Student: What is the starting design, and how does it sit on its target?

The target, a PepSY domain-containing protein from a Gammaproteobacteria bacterium: MRFKALLLTTLLASTQAMAIEFPQEVIESIDGTRVVAFISQKDIDAAGTWEPLRTPPPVTFSQALESVAAALAKRGVPTASIRLASAELKEFPHQPGHWHYLIRLKKGTDRSFPRFFVVLTSGKVVAAIMEPEAYK

The starting minibinder, 66 residues long: RLSPEEAKKLFEKEAEERFGDDIIAASKLSFIDEDAYAMLYRTKQGRYLFTYSKEEDKLTIVKLPR

Structure prediction before any mutation:
Amino acid sequence: MRFKALLLTTLLASTQAMAIEFPQEVIESIDGTRVVAFISQKDIDAAGTWEPLRTPPPVTFSQALESVAAALAKRGVPTASIRLASAELKEFPHQPGHWHYLIRLKKGTDRSFPRFFVVLTSGKVVAAIMEPEAYK
Amino acid sequence: RLSPEEAKKLFEKEAEERFGDDIIAASKLSFIDEDAYAMLYRTKQGRYLFTYSKEEDKLTIVKLPR
Repeated sequence: MRFKALLLTTLLASTQAMAIEFPQEVIESIDGTRVVAFISQKDIDAAGTWEPLRTPPPVTFSQALESVAAALAKRGVPTASIRLASAELKEFPHQPGHWHYLIRLKKGTDRSFPRFFVVLTSGKVVAAIMEPEAYK
Repeated sequence: RLSPEEAKKLFEKEAEERFGDDIIAASKLSFIDEDAYAMLYRTKQGRYLFTYSKEEDKLTIVKLPR
């Protein structure tokens, strides 16, 4: 009786280690082009959970915008050239309590730079990748 | 740690070795976050995300679910 309970416990721990995790895809359309931000599960988990309406967000909207501007500045995009189009706060699908900002920027005049960003409640900024096209 | 140029060359080399003529399209090199460069490939076999982590000095290639 006693030895059978021990075997069950060991087996359960082994099966959980076998899961393969794909990144979450946050997909948007910008000017008819699909863009995708890939968010690792490790980053979602590290950002932790947050309960809206109970506490202030761990990262504010203003902090999220500043983080996007800082990321672009590191790539040589002047902050003065950055114009916000929209910002949303959304929960990751099937991951209760895990929230993110979705930041969309207006098109710049003569510069090509990422215009779609996910900002996690850890403050991590992830830029979207333009889906490559063979045609269209 | 690889530079952006070196990471792009690594992605191109690895993609050519794995897919060759099966490559349909590739994204530009993307600075997806502070730690990572990435390229998204469309191939006859599906979509693949190539990611280089600067901190880990590691290439990761993921076949996306679609």

Tutor: The structures here are computed, and every verdict on binding comes from a predicted score for the interface, not a measurement. The binder lays a sheet against the target. Its second strand pairs with target A127 and runs past I129, K124 and R75. Neighbouring strands cover target F38, E131 and P132, and its tail lies on target F22 and P23.

Student: What do E56→R and L64→I do together? Binder E56 has no steady target contact, while L64 packs against target P23 and F38.

Tutor: Predicted affinity decreases. I64 keeps both partners, but R56 sits near target K42, and binder R47 is now near target R34. Repulsion between positive charges may contribute, though neither swap is isolated.

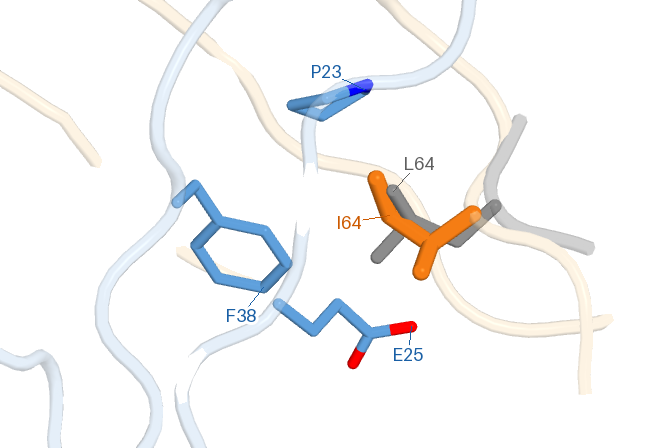
L64→I beside target P23, E25 and F38, with the old side chain gray, the new one orange and target residues blue. Throughout, dashed lines are the polar contacts of just the one model drawn; some don't hold up in repeat predictions, and the text doesn't count them.

Student: And I32→T? Binder I32 makes a backbone hydrogen bond with target A127 and rests on I129.

Tutor: This variant scores below the starting design. T32 retains both contacts, so they don't explain the drop. Threonine is smaller and more polar, but any cost from that may depend on its surroundings.

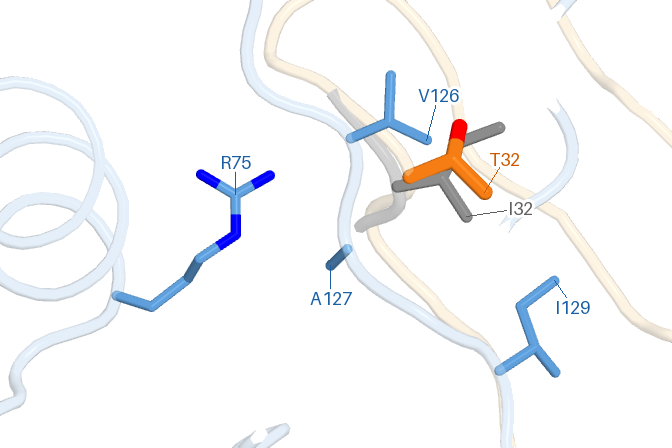
I32→T with target R75, V126, A127 and I129.

Student: Binder R42 lies on target P132 and hydrogen-bonds to its backbone, and R47 forms salt bridges with target E25 and E131. What about R42→D with R47→D?

Tutor: The pair is expected to reduce affinity sharply. Neither aspartate holds a steady contact, and binder F31 stops packing on target R75. Short, negative side chains probably suit this acidic patch badly, though the loss can't be divided between them.

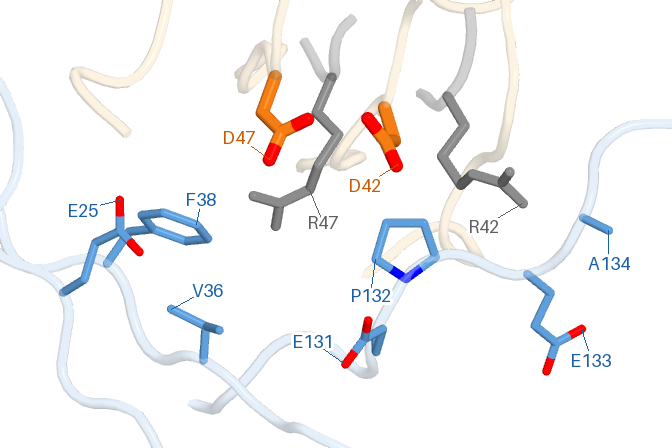
R42→D and R47→D with target E25, V36, F38 and E131 through A134.

Student: Does R1→N matter, when binder R1 has no lasting contact with the target?

Tutor: Predicted affinity is about unchanged. N1 has no steady partner either, which fits a position outside the interface. Binder R47 comes near target R34, at no evident cost.

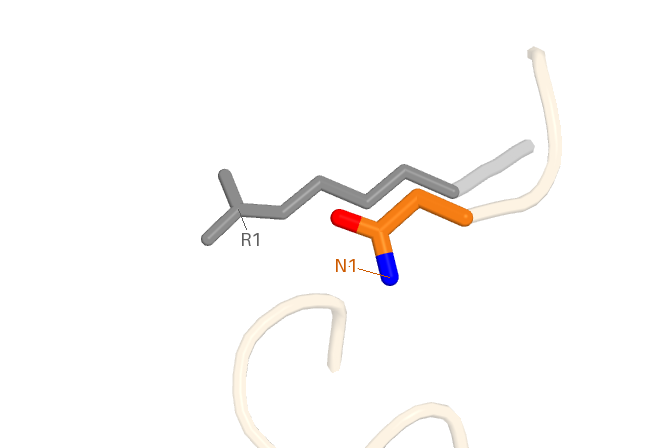
R1→N, with no target residue close enough to draw.

Student: What about R42→F, at the binder arginine that covers target P132 and bonds to its backbone?

Tutor: It scores level with the starting design. F42 packs against target E131 and P132 without the hydrogen bond, and binder R47 loses its salt bridge to E131. The ring's broad surface may compensate for those polar contacts.

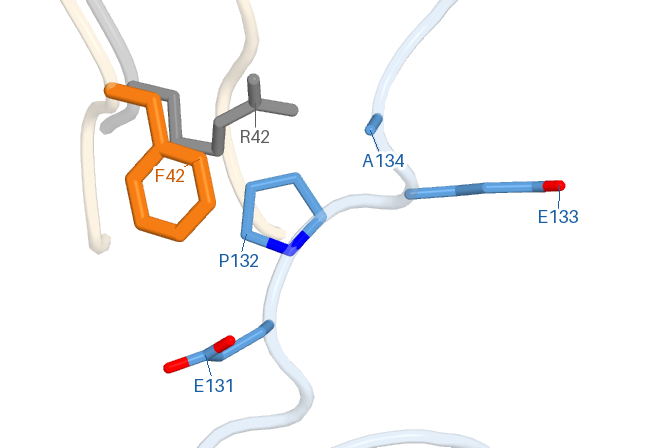
R42→F with target E131, P132, E133 and A134.

Student: How do A25→S and S30→V fare? Binder A25 touches target P132 and E133, and S30 touches I129.

Tutor: They are expected to enhance affinity, and this variant becomes the running best. S25 keeps its packing and adds a hydrogen bond to the backbone of target E133, while V30 offers I129 a nonpolar partner. The backbones of binder D21 and I23 now bond to target K136, and binder I24 rests on Y135. A better grip on the target's tail may explain the gain, but neither swap can take sole credit.

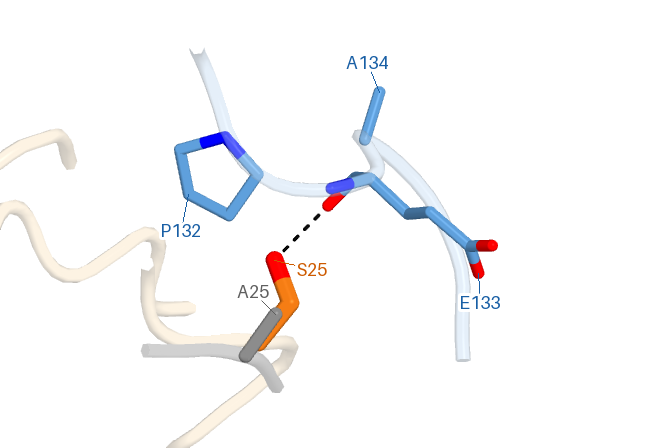
A25→S with target P132, E133 and A134.

Student: What happens on adding A26→G and L40→Y? Binder A26 only grazes target P132, whereas L40 nestles against F38, E131 and P132.

Tutor: The result is a much poorer predicted binder. Y40 packs on target F38, I129 and P132, and G26 brushes P132 and E133. Three holds on the target's tail vanish: binder I23 to K136, I24 to Y135, and the S25 bond to E133. Tyrosine may crowd the site, or glycine may loosen the strand.

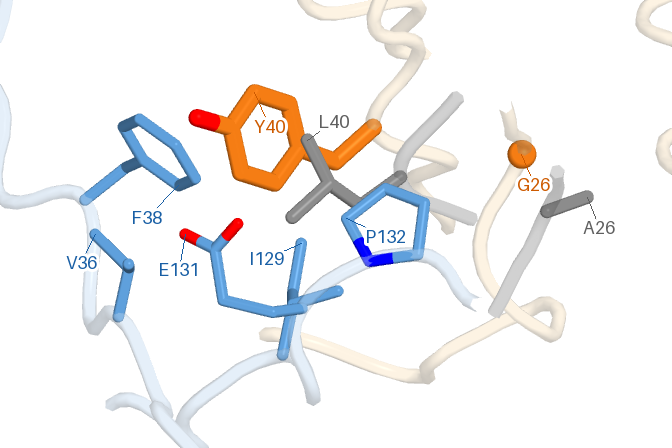
L40→Y and A26→G with target V36, F38, I129, E131 and P132.

Student: Binder E34 forms a salt bridge with target K74. What does E34→D do?

Tutor: It is expected neither to help nor to hurt. D34 keeps the bridge, so the shorter acid apparently reaches well enough.

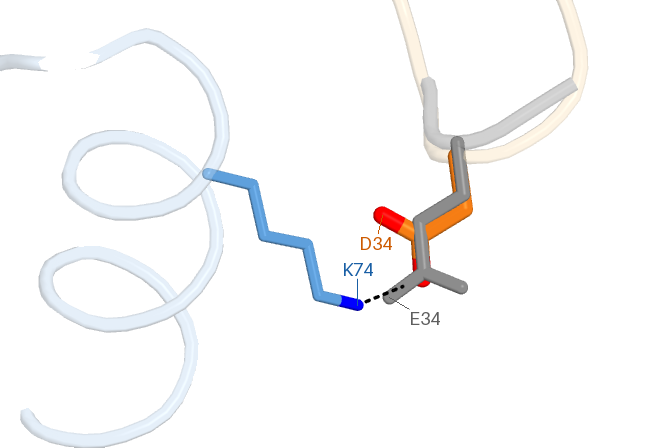
E34→D with target K74.

Student: And F31→Q, where the binder's ring lies against target R75?

Tutor: Predicted affinity increases, so Q31 joins S25 and V30 in the running best. It still packs on R75, and its backbone hydrogen-bonds to that residue, while binder D33 loses such a bond. Glutamine may suit this charged neighbourhood better than a nonpolar ring, although the traded bond alone doesn't explain the gain.

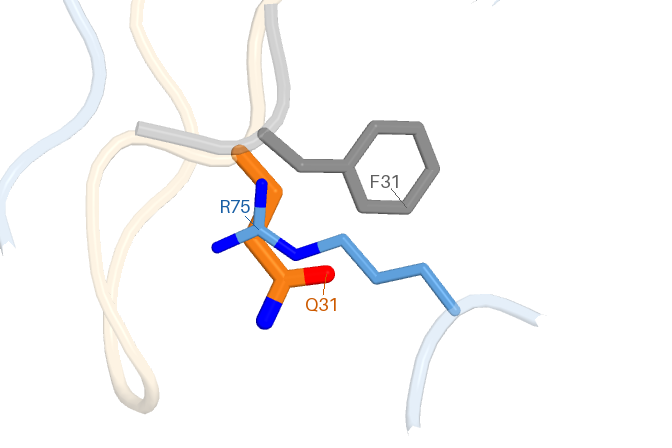
F31→Q with target R75.

Student: In that running best, binder R42 packs on target E131, P132 and A134, bridges to E131, bonds to the P132 backbone and lies near R34. What about R42→K?

Tutor: Lysine is expected to hurt. It keeps the salt bridge and hydrogen bond but loses target A134. Binder I23 also lets go of K136, I24 of Y135, and S25 stops packing on E133. Since phenylalanine was tolerated in the starting design, a broad, flat side chain may matter more here than positive charge.

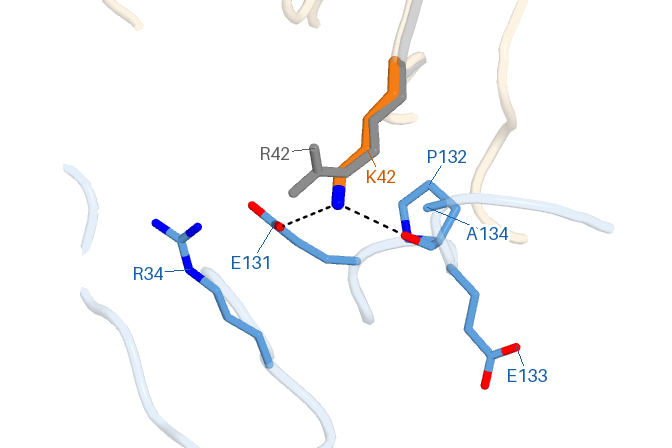
R42→K with target R34 and E131 through A134.

Student: How does I32→T behave in this background, with binder I32 still paired to target A127 and lying on I129?

Tutor: Here it scores about even with the running best. T32 preserves both contacts, though binder I23 loses its bond to target K136. The earlier penalty evidently isn't general, and the contacts don't show why.

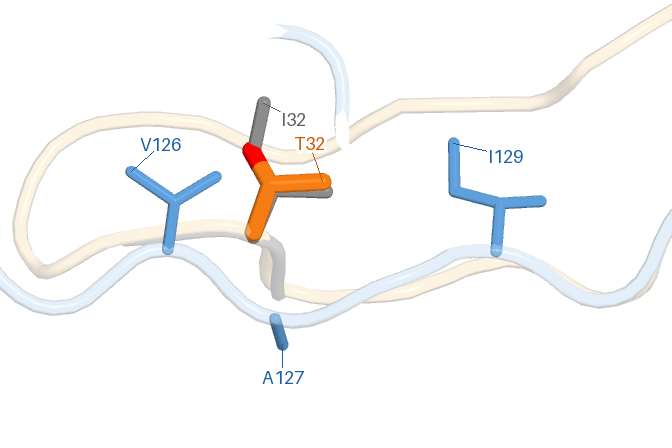
I32→T with target V126, A127 and I129.

Student: And E34→D with Q31 present, at the binder's salt bridge to target K74?

Tutor: Predicted affinity holds steady. D34 now bridges to both target K74 and R75, so an extra charge pair need not bring a gain.

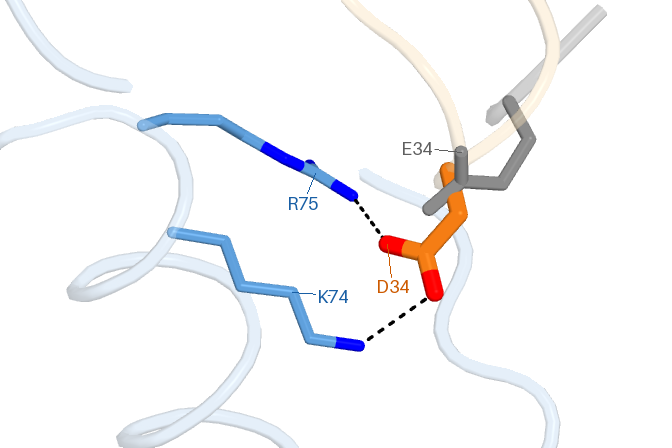
E34→D with target K74 and R75.

Student: What about R1→N with D33→A? Binder R1 has no steady partner, but D33 packs on target K124 and forms a salt bridge with it.

Tutor: This is a comparable predicted binder. N1 stays out of contact, and A33 only skims target K124 and V125. The lost bridge seems to contribute little, perhaps because water competes for those charges.

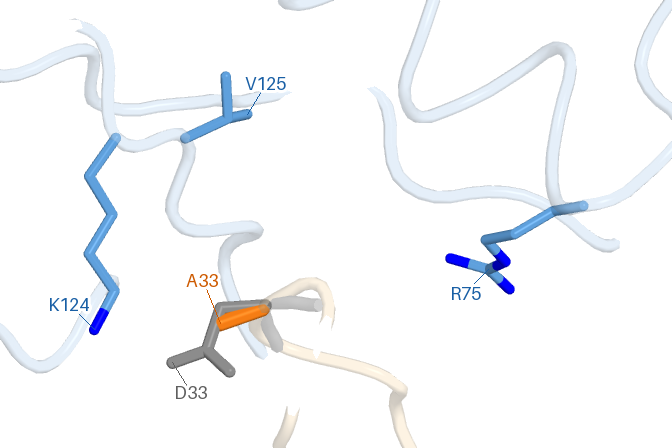
D33→A with target R75, K124 and V125.

Student: Binder V62 rests on target F22. How does V62→Q compare?

Tutor: It scores much the same as the running best. Q62 packs against target M18 instead, which suggests that the valine's contact with F22 is replaceable.

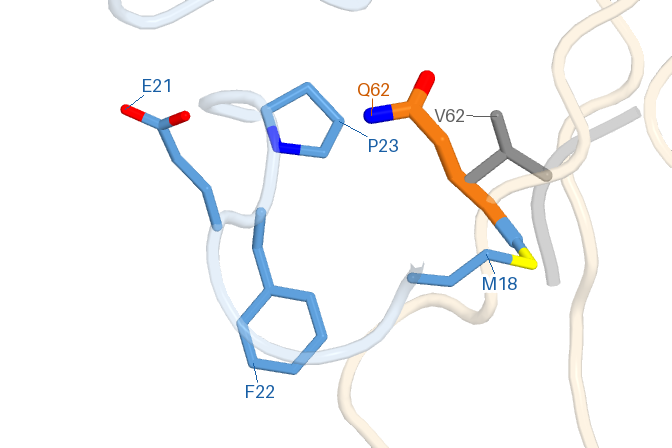
V62→Q with target M18, E21, F22 and P23.

Student: Suppose I32→T and D33→A come together, changing the binder residues that meet target A127, I129 and K124.

Tutor: No real change in affinity is predicted. T32 holds the backbone pairing and the I129 contact, while A33 just brushes target R75, K124 and V125. Backbone pairing doesn't require a particular side chain, which may explain the tolerance.

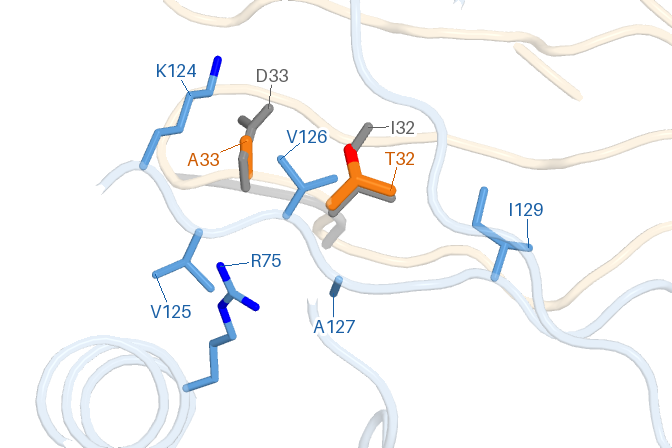
I32→T and D33→A with target R75, K124 through A127, and I129.

Student: And D33→A with E34→D, at the binder's salt bridges to target K124 and K74?

Tutor: The variant again scores alongside the running best. A33 makes only glancing contacts, and D34 bridges to target K74 and R75. One acid appears to be enough beside these basic residues.

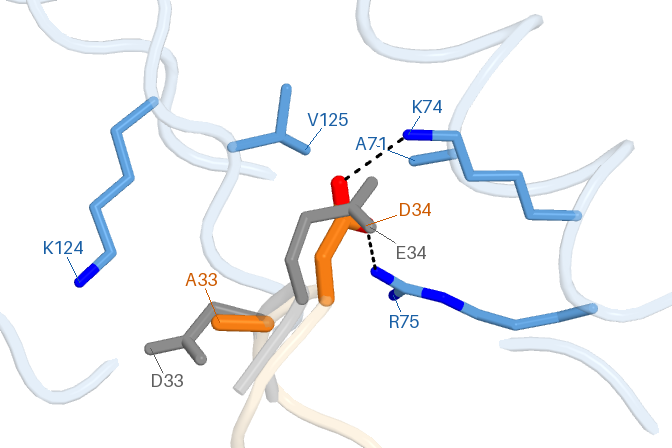
D33→A and E34→D with target A71, K74, R75, K124 and V125.

Student: What comes of E34→D with V62→Q, where the old binder residues meet target K74 and F22, respectively?

Tutor: Predicted affinity stays about where it was. D34 retains K74, and Q62 only grazes target E21 and P23. With no M18 packing to compensate this time, position 62 looks like a minor contributor.

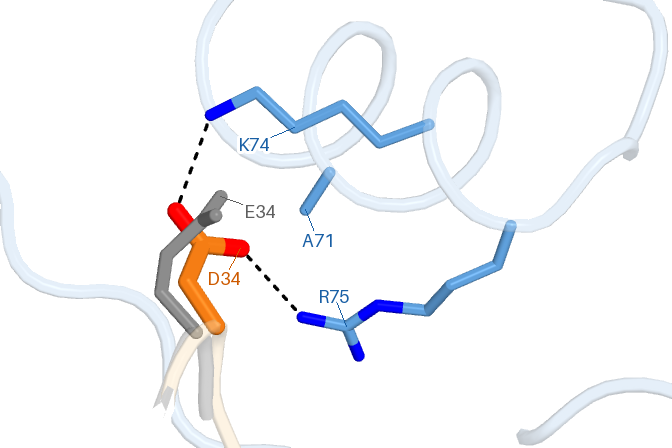
E34→D with target A71, K74 and R75.

Student: How about A26→F and S27→P? Binder A26 lightly touches target P132, and S27 brushes I129, M130 and P132.

Tutor: This variant scores far below the running best. F26 packs on target Y135, and P27 only grazes P132. The contacts with the target's tail rearrange: binder I23 and I24 make backbone bonds to Y135, and I24 packs on A134 instead of Y135. The bonds from binder I23 to K136 and from S25 to E133 disappear. The bulky ring or the rigid proline may force a less favorable alignment.

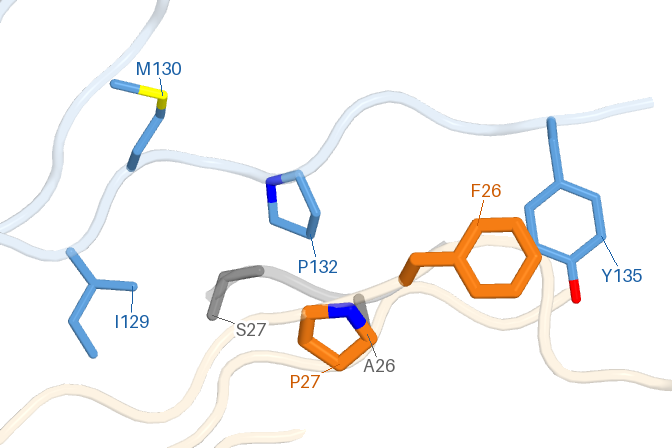
A26→F and S27→P with target I129, M130, P132 and Y135.

Student: What about D33→R with L64→M? Binder D33 bridges to target K124, and L64 lies on P23 and F38.

Tutor: Together they are expected to reduce affinity. R33 packs on target K124 and V126, placing one positive charge beside another. M64 keeps both partners and adds target E25. Since alanine is tolerated at 33, repulsion is more plausible than the lost bridge, though methionine could also contribute.

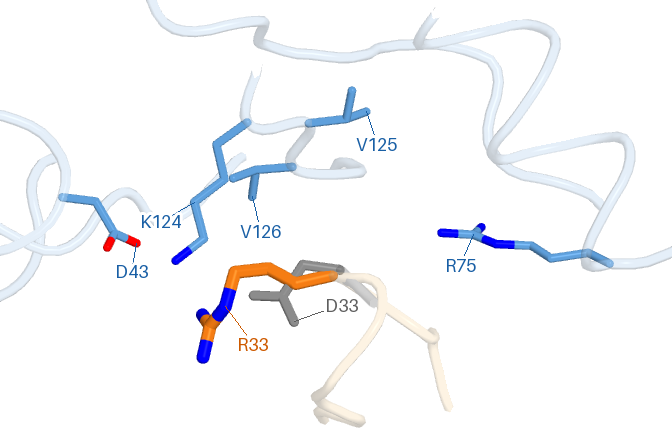
D33→R with target D43, R75, K124, V125 and V126.

Student: Which design comes out best overall?

Tutor: The one carrying A25→S, S30→V and F31→Q. It is a better predicted binder than the start, and its interface is modelled with confidence.

Its sequence: RLSPEEAKKLFEKEAEERFGDDIISASKLVQIDEDAYAMLYRTKQGRYLFTYSKEEDKLTIVKLPR

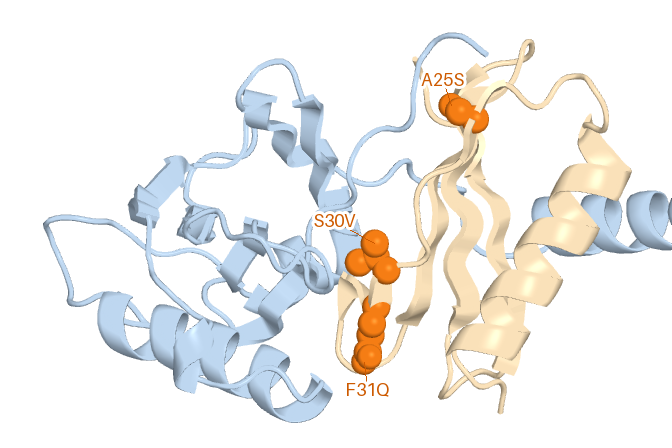
The final complex, with the target pale blue, the binder pale orange and side chains that differ from the start as orange spheres.

Student: So what does this target want from a binder?

Tutor: The predictions favor a sheet that pairs with target A127 through binder position 32 and holds the target's tail from P132 to K136. They favor serine at binder 25 together with valine at 30, and glutamine at 31 against target R75. Position 42 seems to need a broad side chain over target P132, with arginine or, in the starting design, phenylalanine serving. Binder R47 complements target E25 and E131, while leucines 40, 49 and 64 cover target F38, though none of these is varied alone.

Binder positions 1 and 62 tolerate the polar swaps tried, 33 accepts alanine, and 34 takes either acid. Threonine at 32 is tolerated only in the improved background. The predictions argue against lysine at 42 and against acids at both 42 and 47. On evidence from paired swaps, they also discourage arginine facing target K124 or K42, tyrosine at binder 40 with glycine at 26, and phenylalanine at 26 with proline at 27.